The target is a helix-turn-helix domain protein from Eubacteriales.

Target sequence: MKIKQDKRRFDFHDIGLAIKRAREASGMTQEQLAYIVDRAPRTIMYNENDGQHPSLNTFYQMVTMFDISVDQYFYPSKNKGTIP

Starting nanobody, numbered sequentially along the chain: QVQLQESGGGLVQAGGSLRLSCAASGTTEPPIFMGWYRQAPGKQREWVAGIFAGGILAYADFVKGRFTISRDNAKNTVFLQMNSLKPEDTAVYYCNRIPRSGWDTPDPWGKGTQVTVSS

Structure prediction before any mutation:
């Protein structure tokens, strides 16, 4: 047969690290971020350090709160527009 | 260049209030984050409060409802209303600003404003 199953899995590690760096630069603890998004602190730790996927809503909350563009992580070749 | 100027500090008795201001000059672009930090003698700078994107406010645990962060976007200014001040709040207070280029490129720190709370 000519159709293949798509076996790609999204790697959350880079977004997780971006969230971690923004949180650390602000001075906010993992516990405080967890409170803001209504999750356990361990959940934030896994999202940031181990690349575990958050729920869609928690993902939305974290990236919009820190103004992290997600486009570069889904479309890396599309975001190659370097301005000299 | 972006410059931050803190003001509003001073000497106040325990239980008193102060209102700090931080004006940004050298830019017209809105930041993605503005926050207050403080540094007591012999200690590291610590976060006090922040305004994040979407208008989300957050405070360090030690604030316990005593401080309120706010901003006036038209004047490119952030404020910190400090009530019920305690001697342990004595520190130099700094503001910080994260531009749209992101968290890896913070704007330069200002000189800070001294807050001294006497017992």
């Amino acid at each position: 047969m000519k159709i293949k199953q798509d076996k790609r899995r999204f790697d959350f590690h880079d977004i997780g690290l971006a969230i971690k760096r923004a949180r650390e630069a602000s001075g906010m603890t993992q516990e405080q971020l967890a409170y803001i998004v209504d999750r356990a602190p361990r959940t934030i730790m896994y999202n940031e350090n181990d690349g575990q996927h958050p729920s869609l809503n928690t993902f939305y909350q974290m990236v919009t709160m820190f103004d992290i563009s997600v486009d570069q992580y889904f479309y890396p070749s599309k975001n190659k527009g370097t301005i000299p | 260049q972006v410059q931050l100027q803190e003001s509003g500090g001073g000497l106040v008795q325990a239980g008193g209030s102060l209102r700090l201001s931080c004006a940004a000059s050298g830019t017209t672009e809105p930041p993605i984050f503005m926050g207050w930090y403080r540094q007591a003698p012999g200690k590291q700078r610590e976060w006090v409060a922040g305004i994040f994107a979407g208008g989300i406010l957050a405070y360090a645990d030690f604030v316990k409802g005593r401080f309120t962060i706010s901003r006036d976007n038209a004047k490119n200014t952030v404020f910190l209303q400090m009530n019920s001040l305690k001697p342990e709040d004595t520190a130099v207070y700094y503001c910080n600003r994260i531009p749209r280029s992101g968290w890896d490129t913070p704007d330069p720190w200002g000189k800070g404003t001294q807050v001294t709370v006497s017992s």

All structures and binding effects here are computed predictions, not measurements.

How does a mutant with I32N in CDR1 and F52L, A53S and I56M in CDR2 compare with the starting design?

Result: It is predicted to bind far more weakly. In the starting nanobody, Ile32 touches target Asp67, Phe52 nestles among target Ser26, Met28, Met65 and Phe66, and Ala53 and Ile56 meet target Met65. The mutant cannot be placed reliably, and no single swap can be blamed.

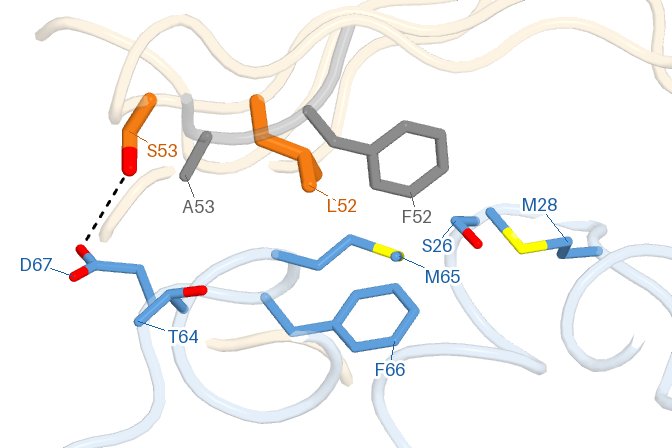
F52L and A53S near target Ser26, Met28, Met65 and Phe66, with old side chains gray, new ones orange and target residues blue. Only one of the repeated predictions is pictured each time, with dashes for its possible hydrogen bonds; the text follows the consensus of the predictions, so the two can differ.

What does F33H in CDR1 do on its own?

Result: Predicted affinity falls sharply. The binder's Phe33 rests against target Ser26, and with the smaller, more polar histidine no dependable binding position emerges. That contact alone does not explain so large a loss.

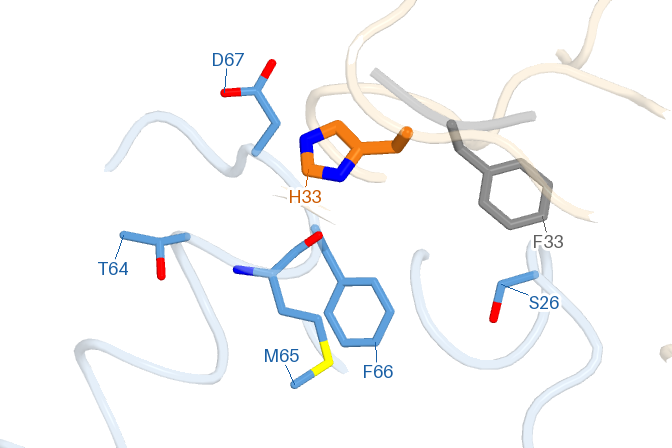
F33H with target Ser26, Met65 and Phe66.

How does W103F in CDR3 fare?

Result: It ranks far worse, with an uncertain placement. The binder's Trp103 covers target Ala22, Ala25, Ser26 and Phe66 and hydrogen-bonds to the Phe66 backbone. Phenylalanine is smaller and lacks the indole NH, so both coverage and bonding probably suffer.

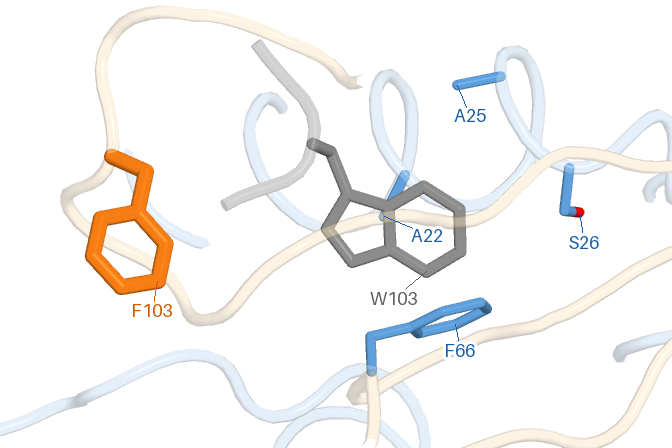
W103F overlaid on the earlier complex, with target Ala22, Ala25, Ser26 and Phe66.

What happens with F52R in CDR2?

Result: The mutant heavily underperforms in silico and has no credible fit. Arginine brings a flexible, charged chain to the mostly nonpolar patch around target Met28, Met65 and Phe66, which likely suits a flat hydrophobic ring better.

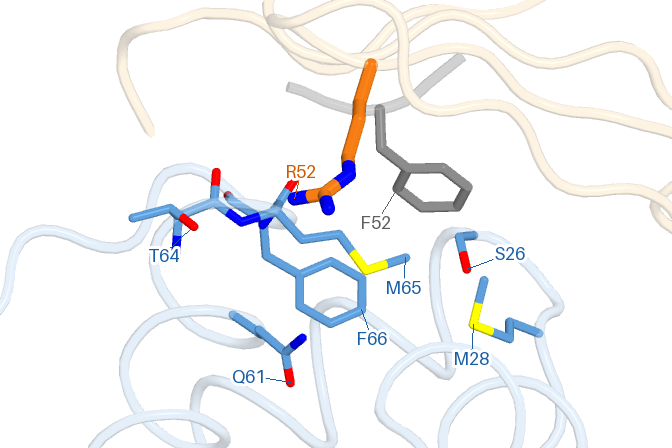
F52R overlaid on the earlier complex, with target Ser26, Met28, Met65 and Phe66.

What about F33H and M34E in CDR1, together with G54Y in CDR2 and R100K in CDR3?

Result: This mutant is predicted to bind more tightly and becomes the running best. The binder's Gly54 had no lasting contact, whereas Tyr54 lies against target Thr64 and Asp67 and hydrogen-bonds to Asp67. His33 keeps the contact with target Ser26. Position 34 stays off the target, and Lys100 gives up arginine's faint brush with target Asp67.

Elsewhere, binder Trp47, Ala53 and Ala58 gain contacts with target Gln32, Asp67 and Ile36, respectively. Binder Trp47 lets go of target Ser26, and binder Tyr37 loses its bond to the target's Ala25 backbone. Tyr54 is a plausible source of the gain, but it is not tested alone. His33, so costly by itself, is tolerated in this company.

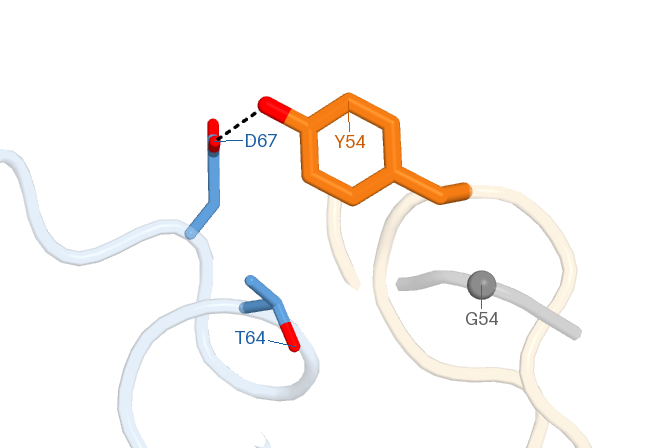
G54Y with target Thr64 and Asp67.

How does F52G compare with this running best?

Result: Predicted affinity drops steeply, and the placement becomes unreliable. Glycine removes the side chain that meets target Ser26, Met28, Met65 and Phe66, presumably leaving a gap.

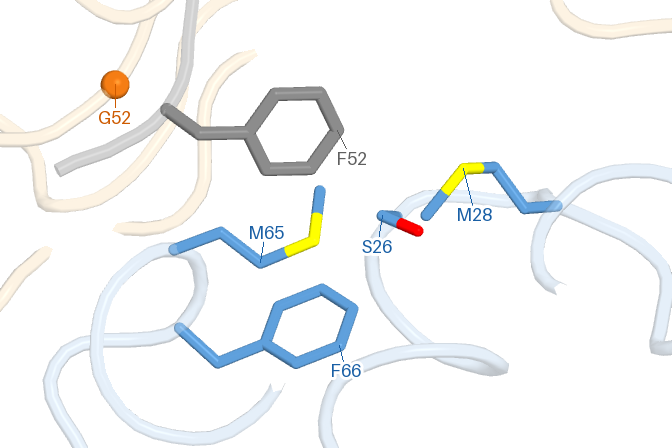
F52G overlaid on the earlier complex, with target Ser26, Met28, Met65 and Phe66.

What does F52V do at the same position?

Result: It ranks far worse, without a convincing complex. Valine is hydrophobic but short and branched, and probably cannot span the target's Met28 and Met65 as the ring does.

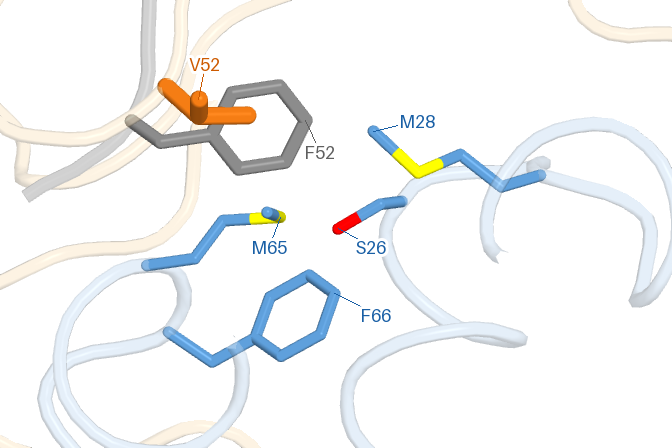
F52V with target Ser26, Met28, Met65 and Phe66.

How do F52T and I56T in CDR2 fare alongside I98T and D104E in CDR3?

Result: Much weaker binding is predicted, with no trustworthy fit. Besides replacing the Phe52 ring, threonines replace binder Ile56, against target Met65, and binder Ile98, against target Ala25. Binder Asp104 only grazes target Arg21. The loss of hydrophobic surface is a likely cause, though the swaps cannot be separated.

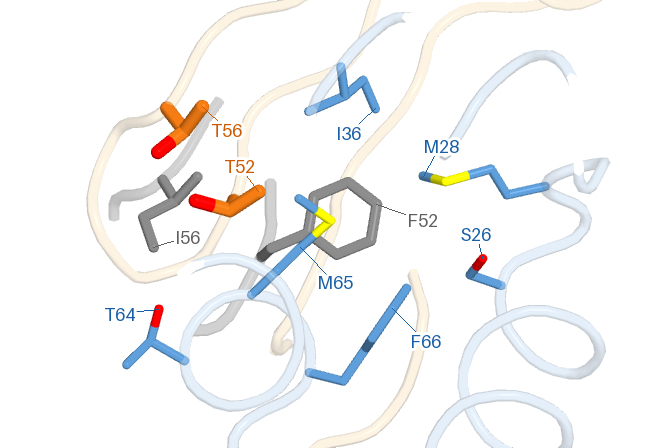
F52T and I56T with target Met28, Ile36, Met65 and Phe66.

What comes of E29G and H33Y in CDR1 with A53S and I56F in CDR2?

Result: The mutant underperforms the running best in silico. Binder position 29 stays clear of the target, Tyr33 still meets target Ser26, and Phe56 reaches target Ile36 as well as Met65. Ser53 keeps its backbone bond with target Met65 but loses touch with Asp67. Binder Tyr54 also loses its bond and contact with target Asp67, and binder Asp61 parts from target Tyr35. These losses may outweigh the added reach.

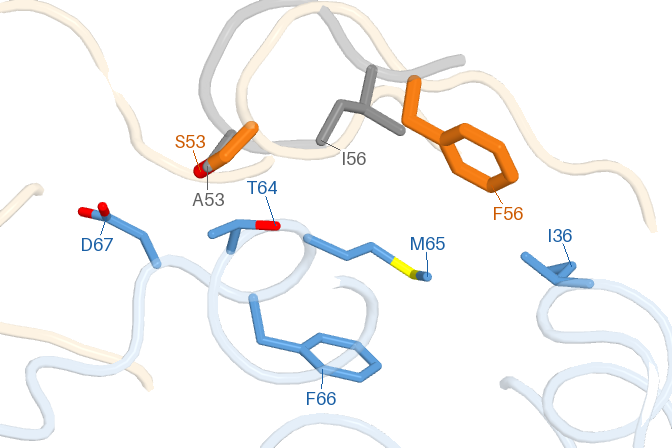
A53S and I56F with target Ile36, Met65 and Asp67.

How does a mutant with Y54H, I56D and A58V in CDR2 and D104Q in CDR3 rank?

Result: Far worse, and its position on the target is unresolved. The swaps remove the tyrosine bonded to target Asp67, put a charge where isoleucine met target Met65, enlarge the alanine against target Ile36 and neutralize the aspartate near target Arg21. Any of these could contribute.

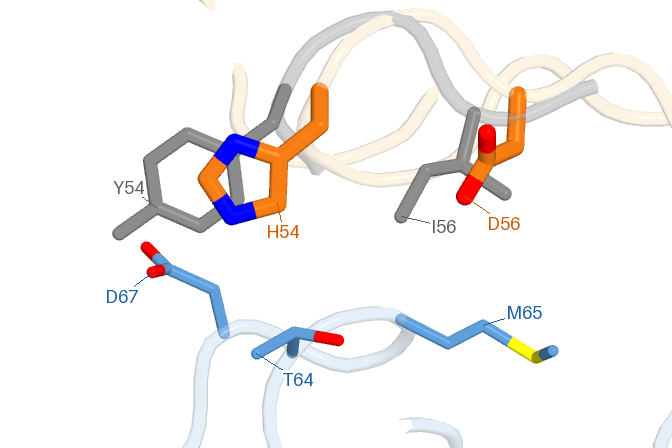
Y54H and I56D with target Thr64, Met65 and Asp67.

What does A53S do alone?

Result: Predicted affinity falls. Binder Ser53 preserves the backbone bond with target Met65, but rests against that residue instead of Asp67. Binder Tyr54 loses its bond and contact with target Asp67, and binder His33 leaves target Ser26. The added hydroxyl seems to disturb its neighbours.

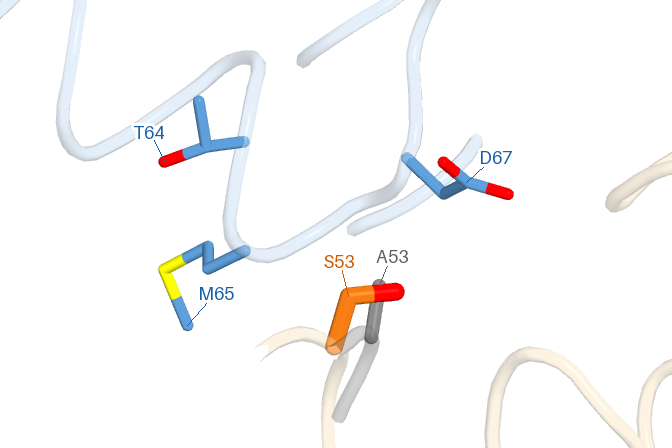
A53S with target Thr64, Met65 and Asp67.

What is the effect of D107P in CDR3?

Result: It outperforms the running best in silico and takes its place. Neither aspartate nor proline makes lasting contact with the target, so the contacts do not explain the gain. Proline may stiffen the loop carrying Trp103, or removing the charge may help.

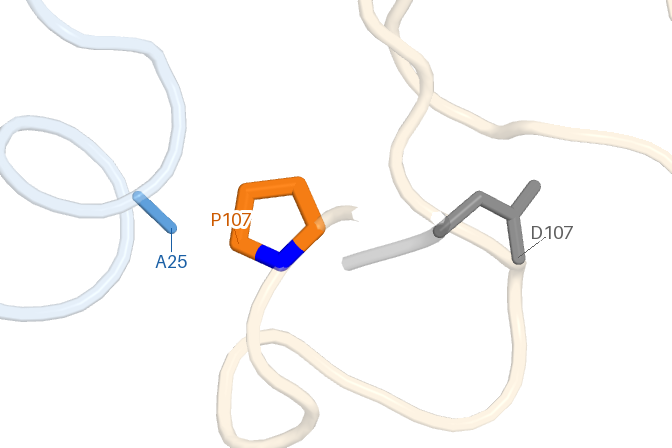
D107P with target Ala25.

How do A53V and Y54F in CDR2 combine with D104E and P107R in CDR3?

Result: The mutant is predicted to bind much more weakly and cannot be positioned with confidence. Valine adds bulk where binder Ala53 meets target Met65 and Asp67, and Phe54 lacks tyrosine's hydroxyl, the likely donor to target Asp67. The CDR3 swaps lengthen the side chain near target Arg21 and remove the new proline. Their separate effects are unknown.

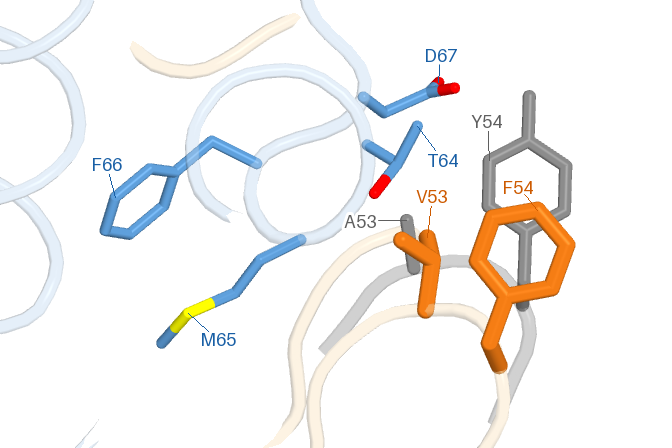
A53V and Y54F with target Thr64, Met65 and Asp67.

How does F52I fare?

Result: It ranks far below the running best, with no reliable placement. Isoleucine is strongly hydrophobic, which suggests that the patch around target Met28, Met65 and Phe66 selects for shape as well as greasiness.

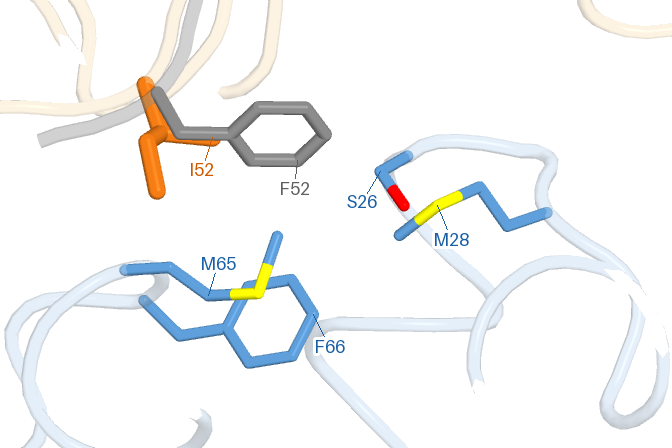
F52I overlaid on the earlier complex, with target Ser26, Met28, Met65 and Phe66.

What happens when F52V, A53T and A58D in CDR2 join W103S in CDR3?

Result: Predicted affinity plunges, and no clear binding mode remains. The binder loses both rings that touch target Ser26 and Phe66, and gains bulk beside target Met65 and a charge beside target Ile36. F52V alone was already very costly, so the other swaps are hard to judge.

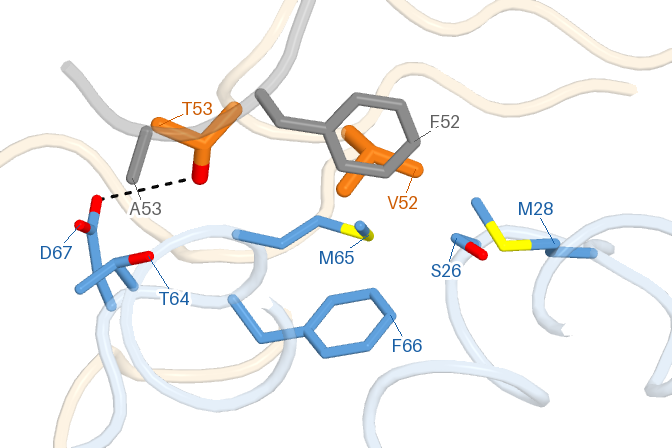
F52V and A53T with target Met28, Met65, Phe66 and Asp67.

And F52S, A53N and Y54T in CDR2 with P107K in CDR3?

Result: This mutant underperforms by a wide margin in silico, and its placement is doubtful. Polar side chains replace the CDR2 stretch that covers target Thr64 through Asp67, and the CDR3 proline is gone. Losing Phe52 could be enough to account for the outcome.

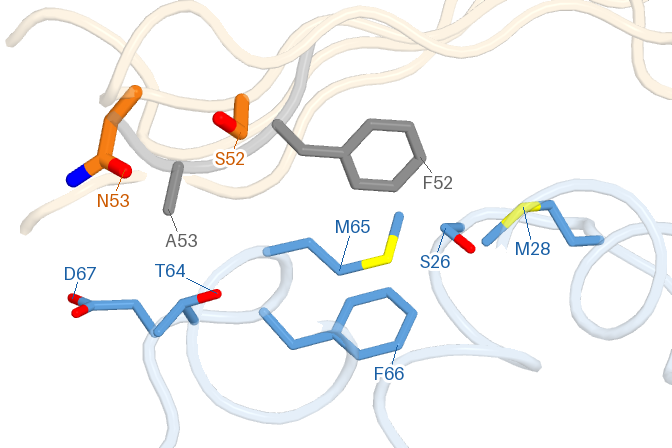
F52S and A53N overlaid on the earlier complex, with target Met28, Met65, Phe66 and Asp67.

What does A53S do now that the running best carries Pro107?

Result: It is predicted to bind more weakly. Binder Ser53 keeps the backbone bond with target Met65 and adds another hydrogen bond to that backbone, while still touching target Asp67. However, it no longer nestles against Met65, and binder Tyr54 loses its close fit against target Asp67. The extra bond apparently does not repay the looser fit.

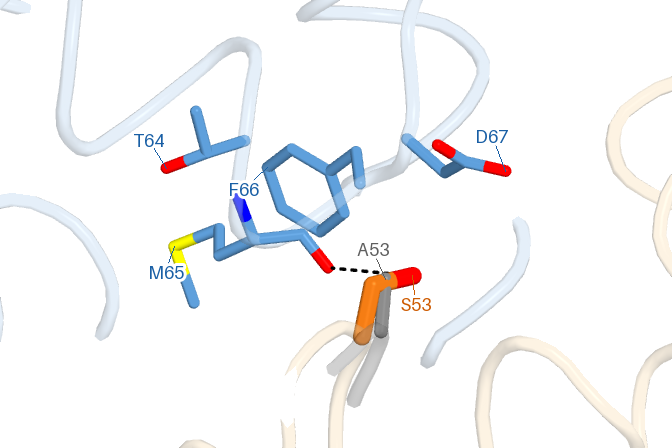
A53S with target Thr64, Met65, Phe66 and Asp67.

How does H33Y in CDR1 compare by itself?

Result: It ranks worse. Binder Tyr33 keeps histidine's contact with target Ser26 and adds a hydrogen bond to its backbone. Meanwhile binder Trp47 loses target Ile36, binder Tyr54 loses its close fit against target Asp67, and binder Asp61 loses its bond to target Tyr35. The larger ring may shift the whole nanobody.

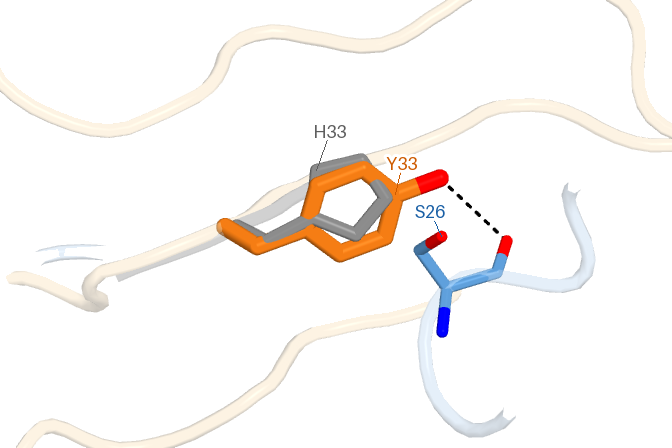
H33Y with target Ser26.

What is the outcome of F52Y?

Result: Predicted affinity falls a long way, leaving no dependable fit. Tyrosine keeps the ring and adds only a hydroxyl, which may lack room or a bonding partner among target Ser26, Met28, Met65 and Phe66.

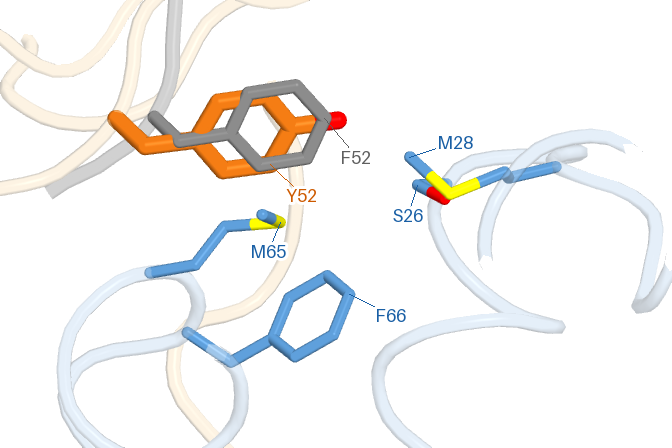
F52Y with target Ser26, Met28, Met65 and Phe66.

The best design overall carries F33H, M34E, G54Y, R100K and D107P. It ranks far better than the starting nanobody, although its predicted interface is only moderately certain.

Final sequence: QVQLQESGGGLVQAGGSLRLSCAASGTTEPPIHEGWYRQAPGKQREWVAGIFAYGILAYADFVKGRFTISRDNAKNTVFLQMNSLKPEDTAVYYCNRIPKSGWDTPPPWGKGTQVTVSS

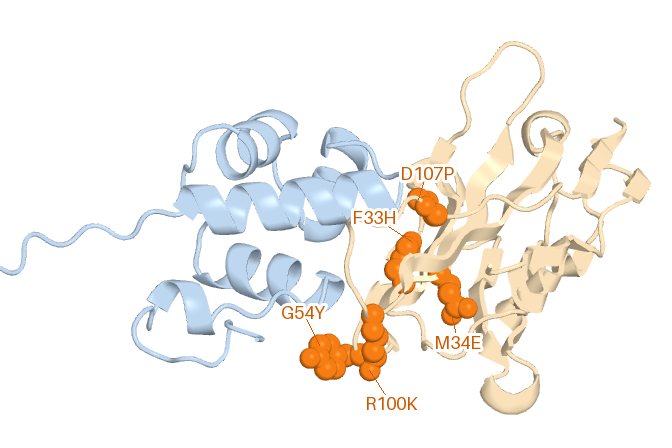
The final complex, with the target pale blue, the binder pale orange and the side chains that differ from the start as orange spheres.

The predictions favor a binder anchored by aromatic side chains. Binder position 52 wants phenylalanine against target Ser26, Met28, Met65 and Phe66, since every replacement tried alone ranks far worse, even tyrosine. Position 103 favors tryptophan over phenylalanine, covering the target's helix at Ala22, Ala25 and Ser26 and bonding to its Phe66 backbone.

Beside these, the predictions favor a small alanine at binder position 53, backbone to backbone with target Met65. They also favor the combination that puts Tyr54 against target Thr64 and Asp67, and in that setting histidine beats tyrosine at 33. Proline at 107 helps without touching the target.

The binder's nonpolar Ile56, Ala58 and Ile98 cover target Met65, Ile36 and Ala25, respectively, though none is tested alone. In the framework, Tyr37 bonds to target Ser26, Trp47 meets target Met28, Gln32 and Ile36, and Asp61 bonds to target Tyr35. On these predictions, avoid replacing either anchor, putting serine at 53, or gaining a local hydrogen bond at the expense of the fit around target Asp67.